The target is the outer membrane subunit of the bacteriophage N4 receptor from Enterobacterales.

Target sequence: MRILLAAANTAQAAGNGAARDRWLQQAEQRGLGNNALYRWLHAQRYIPGQPELALNDLTRSINIAPSANAYVARATIYRQRHNVPAAVSDLRAALELEPNNSNTQAALGYALWDSGDIAQSRKMLEQAHKGLPDDPALIRQLALREPASG

Starting minibinder: DEDESIVEEVIEILEKSATSEQAKEIVREIKKRFEKAKKNGKLNSSFIIFLLESLSSSISKIRSRLSS

Computed backbone of the complex, before any changes:
Amino acid sequence: MRILLAAANTAQAAGNGAARDRWLQQAEQRGLGNNALYRWLHAQRYIPGQPELALNDLTRSINIAPSANAYVARATIYRQRHNVPAAVSDLRAALELEPNNSNTQAALGYALWDSGDIAQSRKMLEQAHKGLPDDPALIRQLALREPASG
Amino acid sequence: DEDESIVEEVIEILEKSATSEQAKEIVREIKKRFEKAKKNGKLNSSFIIFLLESLSSSISKIRSRLSS
């Protein structure tokens, strides 16, 4: 039963939406529609073009069983929709589940900058940089966000 | 059985879609472990889920690096 969801998850990771959706349909027919992983994968069908439907699925997924992936995905949509406080809240929740995820640390740093919390933003971006020392986008963003010397 | 068929199809999809040598190597290793467990009669749902979760985690890490 869970094998269908694990297969769909692997198809999602591989970028194969058709296979993901085929296995999701089989999982739903077997009564797995009220499962957190099912809802997270179902949300991917709506990203990026239908953010309200994706938000609904991601919120349902989190309510069933919190996961870092679902929090990060929901935060991304909240940022795109300019709801910075909700994005920060979700990214913090994701880091409680996976404290050392450097990509999530960077995302929180960007969201904190958007909210005006410059000190916490820099702290988070510097932490992310430790795990991603050669990431050119993060290096550029740290340079752009450096305070004046002194 | 149905579980075996699902795993075989997942491996086939990844073999066709793997573009990096890192991704191809991961798929080859997981395929070896799957076939060994199948041959030795040690294939069960827990092991299958472990293999699929290992695949998804490893592939996601590779795609994260390439997309950054």

All structures and binding effects here are computed, not measured.

## Candidate 1: E2R, I59F

E2R with I59F is expected to leave binding about as it is. Reversing the charge at binder position 2 removes a salt bridge to target R30, while F59, in helix 3, extends its contact from target A13 to A14. The effects may be small or may cancel. The starting design remains the baseline.

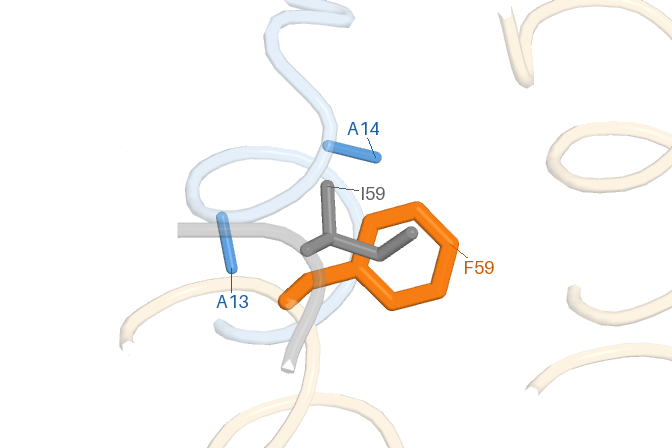
I59F beside target A13 and A14, with the old side chain gray, the new one orange and target residues blue. Throughout, dashed lines are the polar contacts of just the one model drawn; only those that persist from model to model count as bonds in the text.

## Candidate 2: I13V, I49A

The pair I13V and I49A is predicted to match the baseline. In helix 1, valine keeps isoleucine's contacts with target N16 and W23 and adds A19. A49 lets go of target I3, but binder L52 picks it up, perhaps compensating. Neither change is kept.

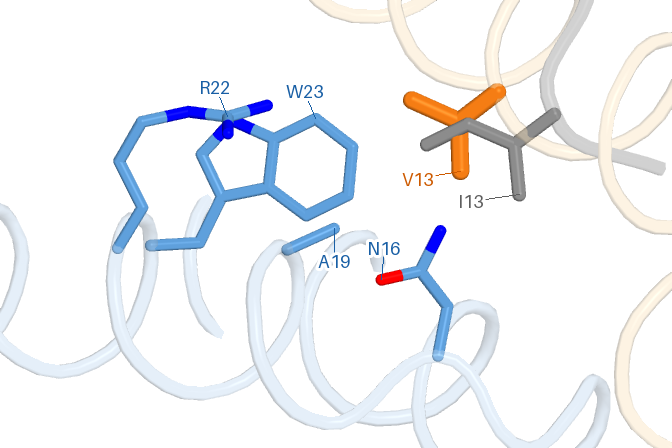
I13V with target N16, A19, R22 and W23.

## Candidate 3: I13E, S56A

The I13E, S56A variant is predicted to bind more tightly. Isoleucine offered only a nonpolar surface; glutamate still lies against target W23, but also hydrogen-bonds to it and forms a salt bridge with target R22. A56 rests on target T10 as serine did. The new polar contacts are the likelier explanation, though neither change is isolated. Both enter the baseline.

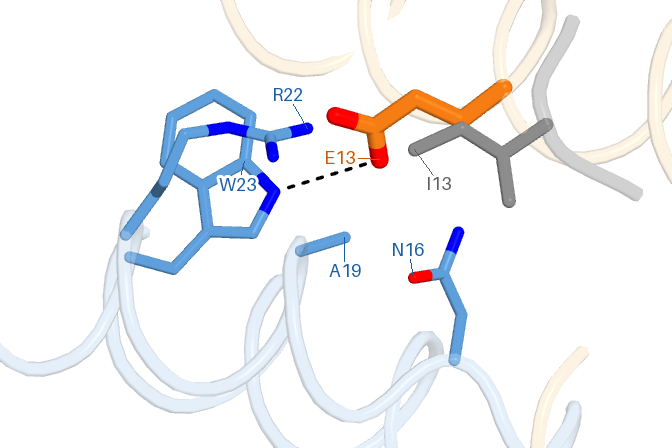
I13E among target N16, A19, R22 and W23.

## Candidate 4: E13Y, L14F, A56G

Modeling suggests that with E13Y, L14F and A56G the binder loses much of its affinity. Y13 gives up target R22 and W23 for a hydrogen bond to N16. G56 only grazes target T10, and glycine tends to destabilize helices. F14 adds contact with target A14, apparently too little to compensate. The baseline stands.

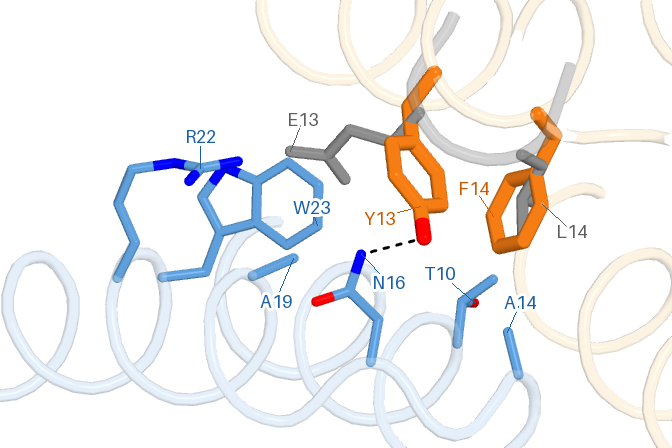
E13Y and L14F with target T10, A14, N16, A19, R22 and W23.

## Candidate 5: I48L, R63P

I48L with R63P is expected to improve binding. L48 has less contact with target I3 than isoleucine had, and P63, in the loop after helix 3, loses arginine's hydrogen bond to the target A13 backbone. Elsewhere, binder I49 regains target I3 and L52 reaches target A7. Helix 3 may sit better, but the changed residues' own contacts don't explain the gain. This becomes the baseline.

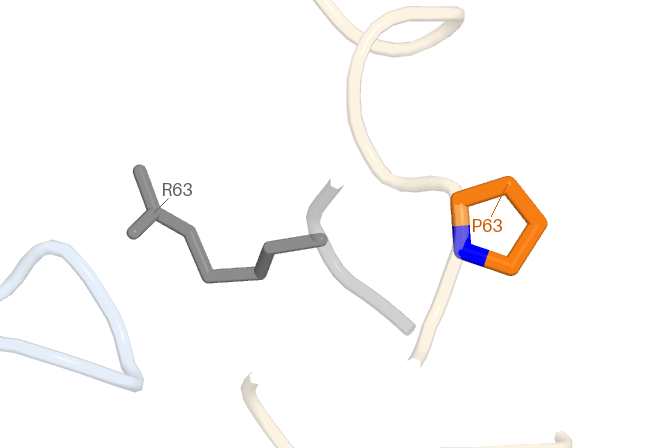
R63P, with the old binder laid onto the new pose and no target residue near enough to draw.

## Candidate 6: E9G, E53K, A56L

Together, E9G, E53K and A56L are predicted to underperform the baseline. Glycine strips away most of position 9's contact with target W23. The bulkier L56 meets target N9 instead of T10, while position 53 makes no lasting contact before or after. Either lost contact could be responsible, and the changes are dropped.

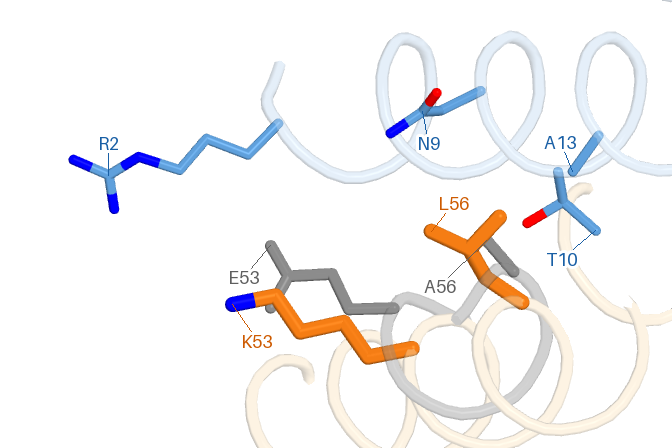
A56L and E53K with target R2, N9, T10 and A13.

## Candidate 7: E13D, L52W, L55E

The E13D, L52W, L55E variant is predicted to bind far less tightly, and cannot be placed reliably on the target. Aspartate may be too short to reach target R22 and W23. Tryptophan may crowd leucine's place against target I3, A6 and A7, and E55 puts a charge where leucine met target T10. The baseline is unchanged.

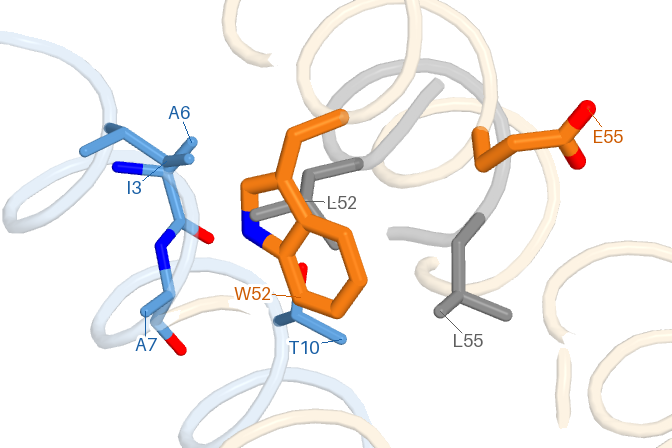
L52W and L55E with target I3, A6, A7 and T10.

## Candidate 8: L48A, R65H

With L48A and R65H, the binder retains its modeled affinity. Position 48 only brushes target I3 as either residue, and loop position 65 has no persistent partner, so there seems little to lose. Neither change is adopted.

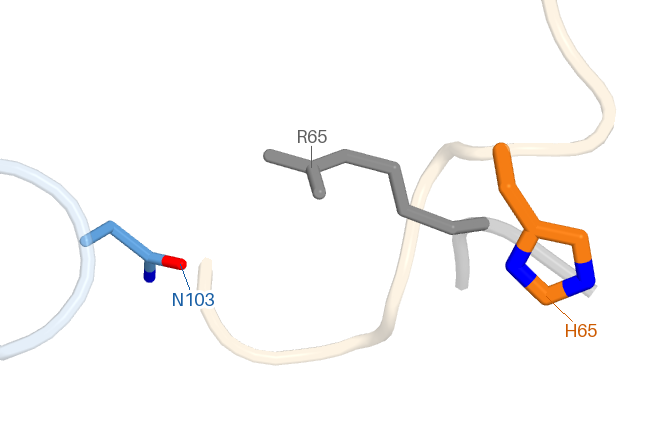
R65H near target N103.

## Candidate 9: E53Y, A56D

E53Y with A56D is expected to weaken binding sharply. Y53 gains contact with target A6, and D56 hydrogen-bonds to target N9 and T10, where alanine simply rested on T10. Added contacts need not help: stripping water from a carboxylate in a close interface may cost more than its hydrogen bonds repay. The baseline holds.

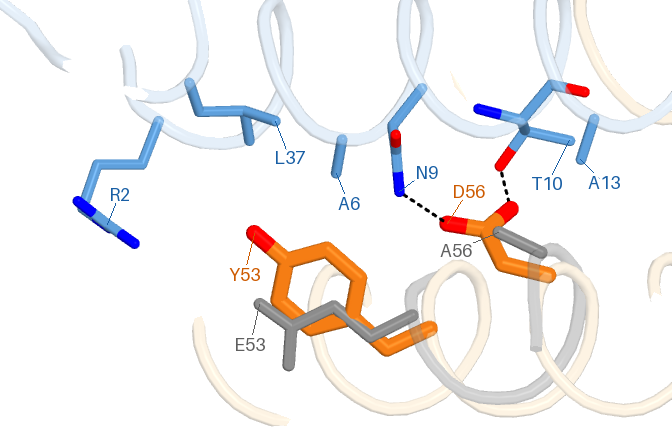
A56D and E53Y with target R2, A6, N9, T10, A13 and L37.

## Candidate 10: I59V, R65L

I59V and R65L together give a predicted tie with the baseline. Valine covers target A13 and A14 as isoleucine does, and L65 gains contact with A14 to no evident benefit. With phenylalanine also tolerated earlier, position 59 seems to accept nonpolar residues of varied size. Neither change is kept.

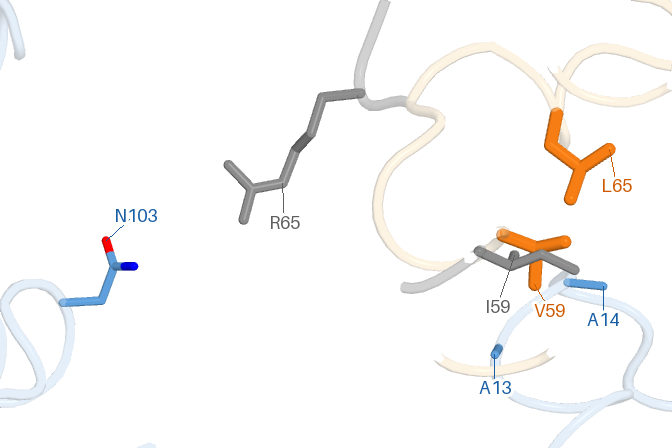
I59V and R65L with target A13, A14 and N103.

## Candidate 11: L48W, L52F, R65L

The L48W, L52F, R65L variant is predicted to bind about as tightly as the baseline. F52 keeps target I3 and the backbone hydrogen bond to target T10, but loses A6 and A7. W48 still only skims target I3, and L65 finds no partner this time. Position 52 can apparently take an aromatic ring, but the baseline stays.

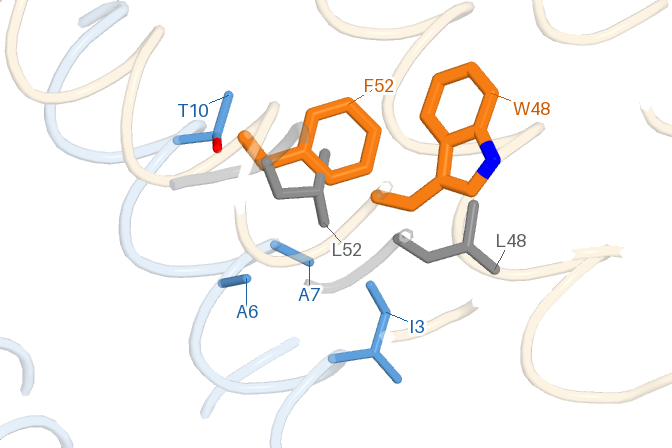
L52F and L48W with target I3, A6, A7 and T10.

## Candidate 12: E13Y, E53T, I59N

Modeling suggests a large loss of affinity with E13Y, E53T and I59N. Tyrosine again abandons target R22 and W23, now hydrogen-bonding to the target A14 backbone. Polar N59 keeps target A13 but loses A14, and T53 has no stable contact. E13Y, shared with candidate 4, is the leading suspect. The changes are discarded.

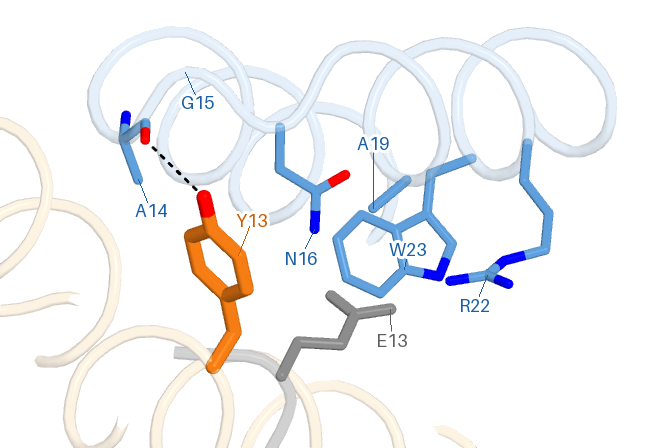
E13Y with target A14, G15, N16, A19, R22 and W23.

## Candidate 13: I6S, E9F, L52M

I6S, E9F and L52M are expected to weaken binding greatly, and no dependable binding mode emerges. Binder I6 bridged target I3, L4 and W23, a hydrophobic patch that small, polar serine probably cannot cover. The changes at 9, beside target W23, and 52, beside target I3, may contribute. None is carried forward.

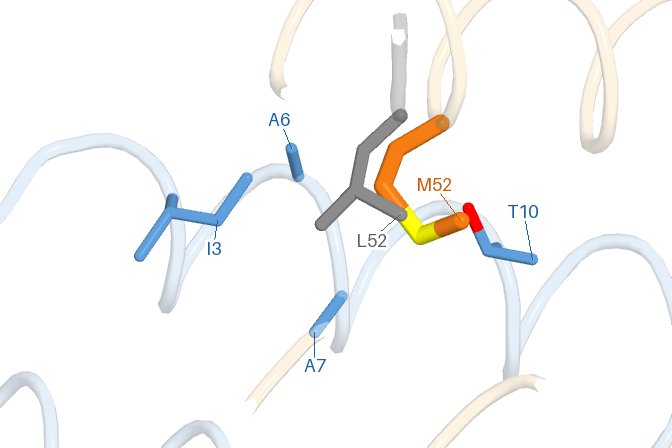
L52M with target I3, A6, A7 and T10.

## Candidate 14: L52P, A56E

The pair L52P and A56E is predicted to fall far below the baseline, with the binder's placement uncertain. Proline likely distorts helix 3 just where leucine met target I3, A6, A7 and T10. Glutamate brings bulk and charge to alanine's spot against T10. The baseline remains.

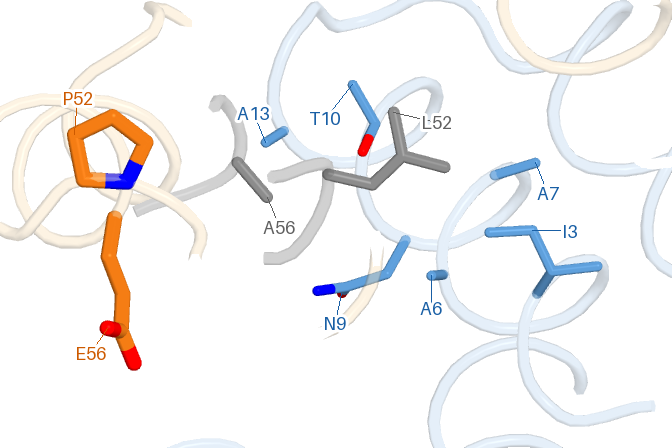
L52P and A56E, laid onto the earlier design's pose, with target I3, A6, A7, N9, T10 and A13.

## Candidate 15: E9Y, I49K

The E9Y, I49K variant is predicted to bind less tightly. Y9 lies on target W23 as glutamate did. I49 rested against target R2 and I3, whereas lysine brings a positive charge close to R2. Since alanine was tolerated there earlier, repulsion seems a likelier cause than lost packing. Both changes are dropped.

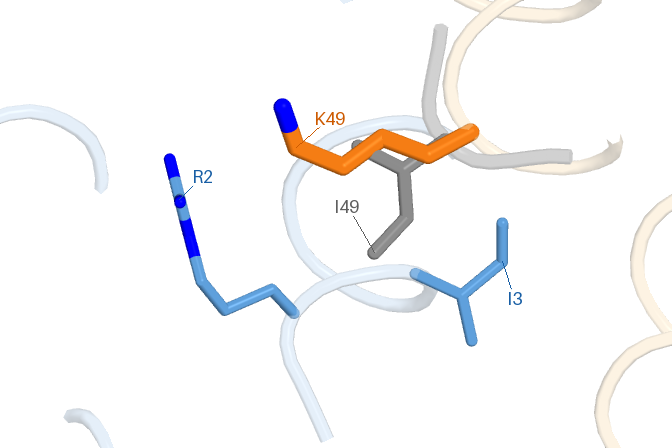
I49K beside target R2 and I3.

## Candidate 16: L55H, R65Y

With L55H and R65Y, modeled affinity is about the same. H55 loses target T10, and binder L52 loses several contacts. Meanwhile Y65 and binder L66 reach target A14, and binder L14 meets T10. Contact appears to be redistributed without net gain, so the baseline stays.

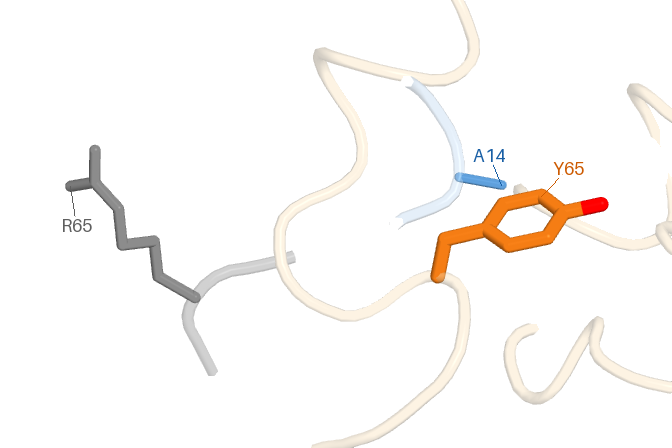
R65Y beside target A14, with the old binder laid onto the new pose.

## Candidate 17: E9L, L48P

E9L with L48P is expected to leave binding as it is. Leucine takes over glutamate's contact with target W23, suggesting that position 9 needs no charge. Even proline is tolerated at 48, which still only grazes target I3. Neither is retained.

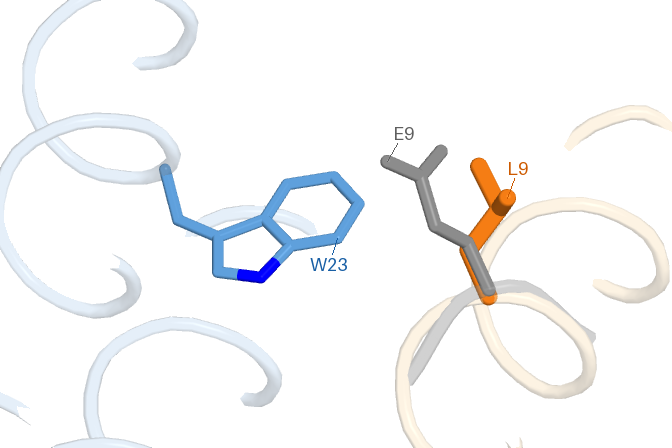
E9L against target W23.

## Candidate 18: D3E, S17T, S60R

The set D3E, S17T and S60R is predicted to outperform the baseline. The longer E3 keeps target I3 and adds M1. Serine 60 hardly reached target A13, but arginine lies against it and hydrogen-bonds to target N9. Position 17 stays out of steady contact. Extra reach at both edges of the interface plausibly explains the gain, and all three changes are kept.

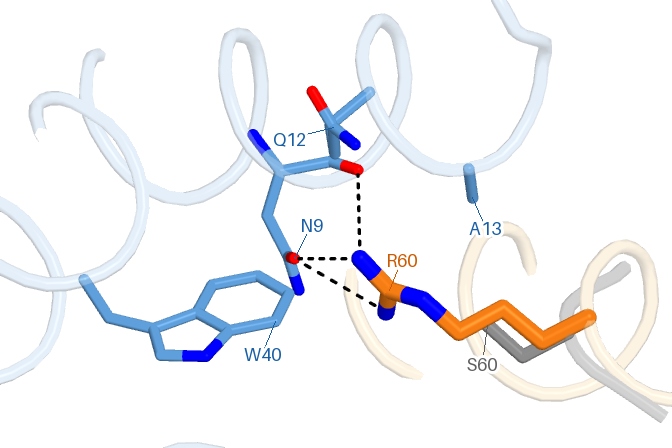
S60R with target N9, Q12, A13 and W40.

## What the target wants

The best design is candidate 18, predicted to bind far better than the start. It carries D3E, I13E, S17T, I48L, S56A, S60R and R63P.

Final sequence: DEEESIVEEVIEELEKTATSEQAKEIVREIKKRFEKAKKNGKLNSSFLIFLLESLASSIRKIPSRLSS

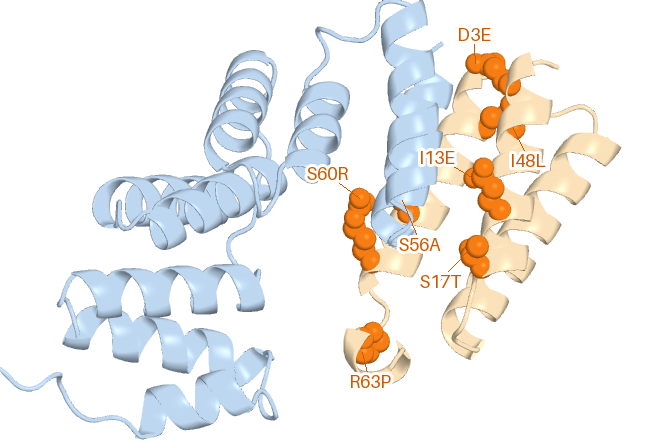
The final complex, target pale blue and binder pale orange, with side chains that differ from the start as orange spheres.

The predictions favor a nonpolar core with polar contacts around its rim, though changes always came in groups, so individual preferences are inferences. In binder helix 1, I6 and V10 cover target I3, L4, A7, T10 and W23. Position 13 does best as glutamate paired with target R22, and E3 reaches target M1.

In helix 3, the predictions favor leucine or phenylalanine at 52 against target I3, alanine at 56 against target T10, a nonpolar residue at 59 over target A13 and A14, and arginine at 60 reaching target N9. Binder positions 48 and 65 are permissive.

They argue against tyrosine or aspartate at 13, a small polar residue at 6, proline at 52, positive charge at 49 beside target R2, and glycine, bulk or negative charge at 56.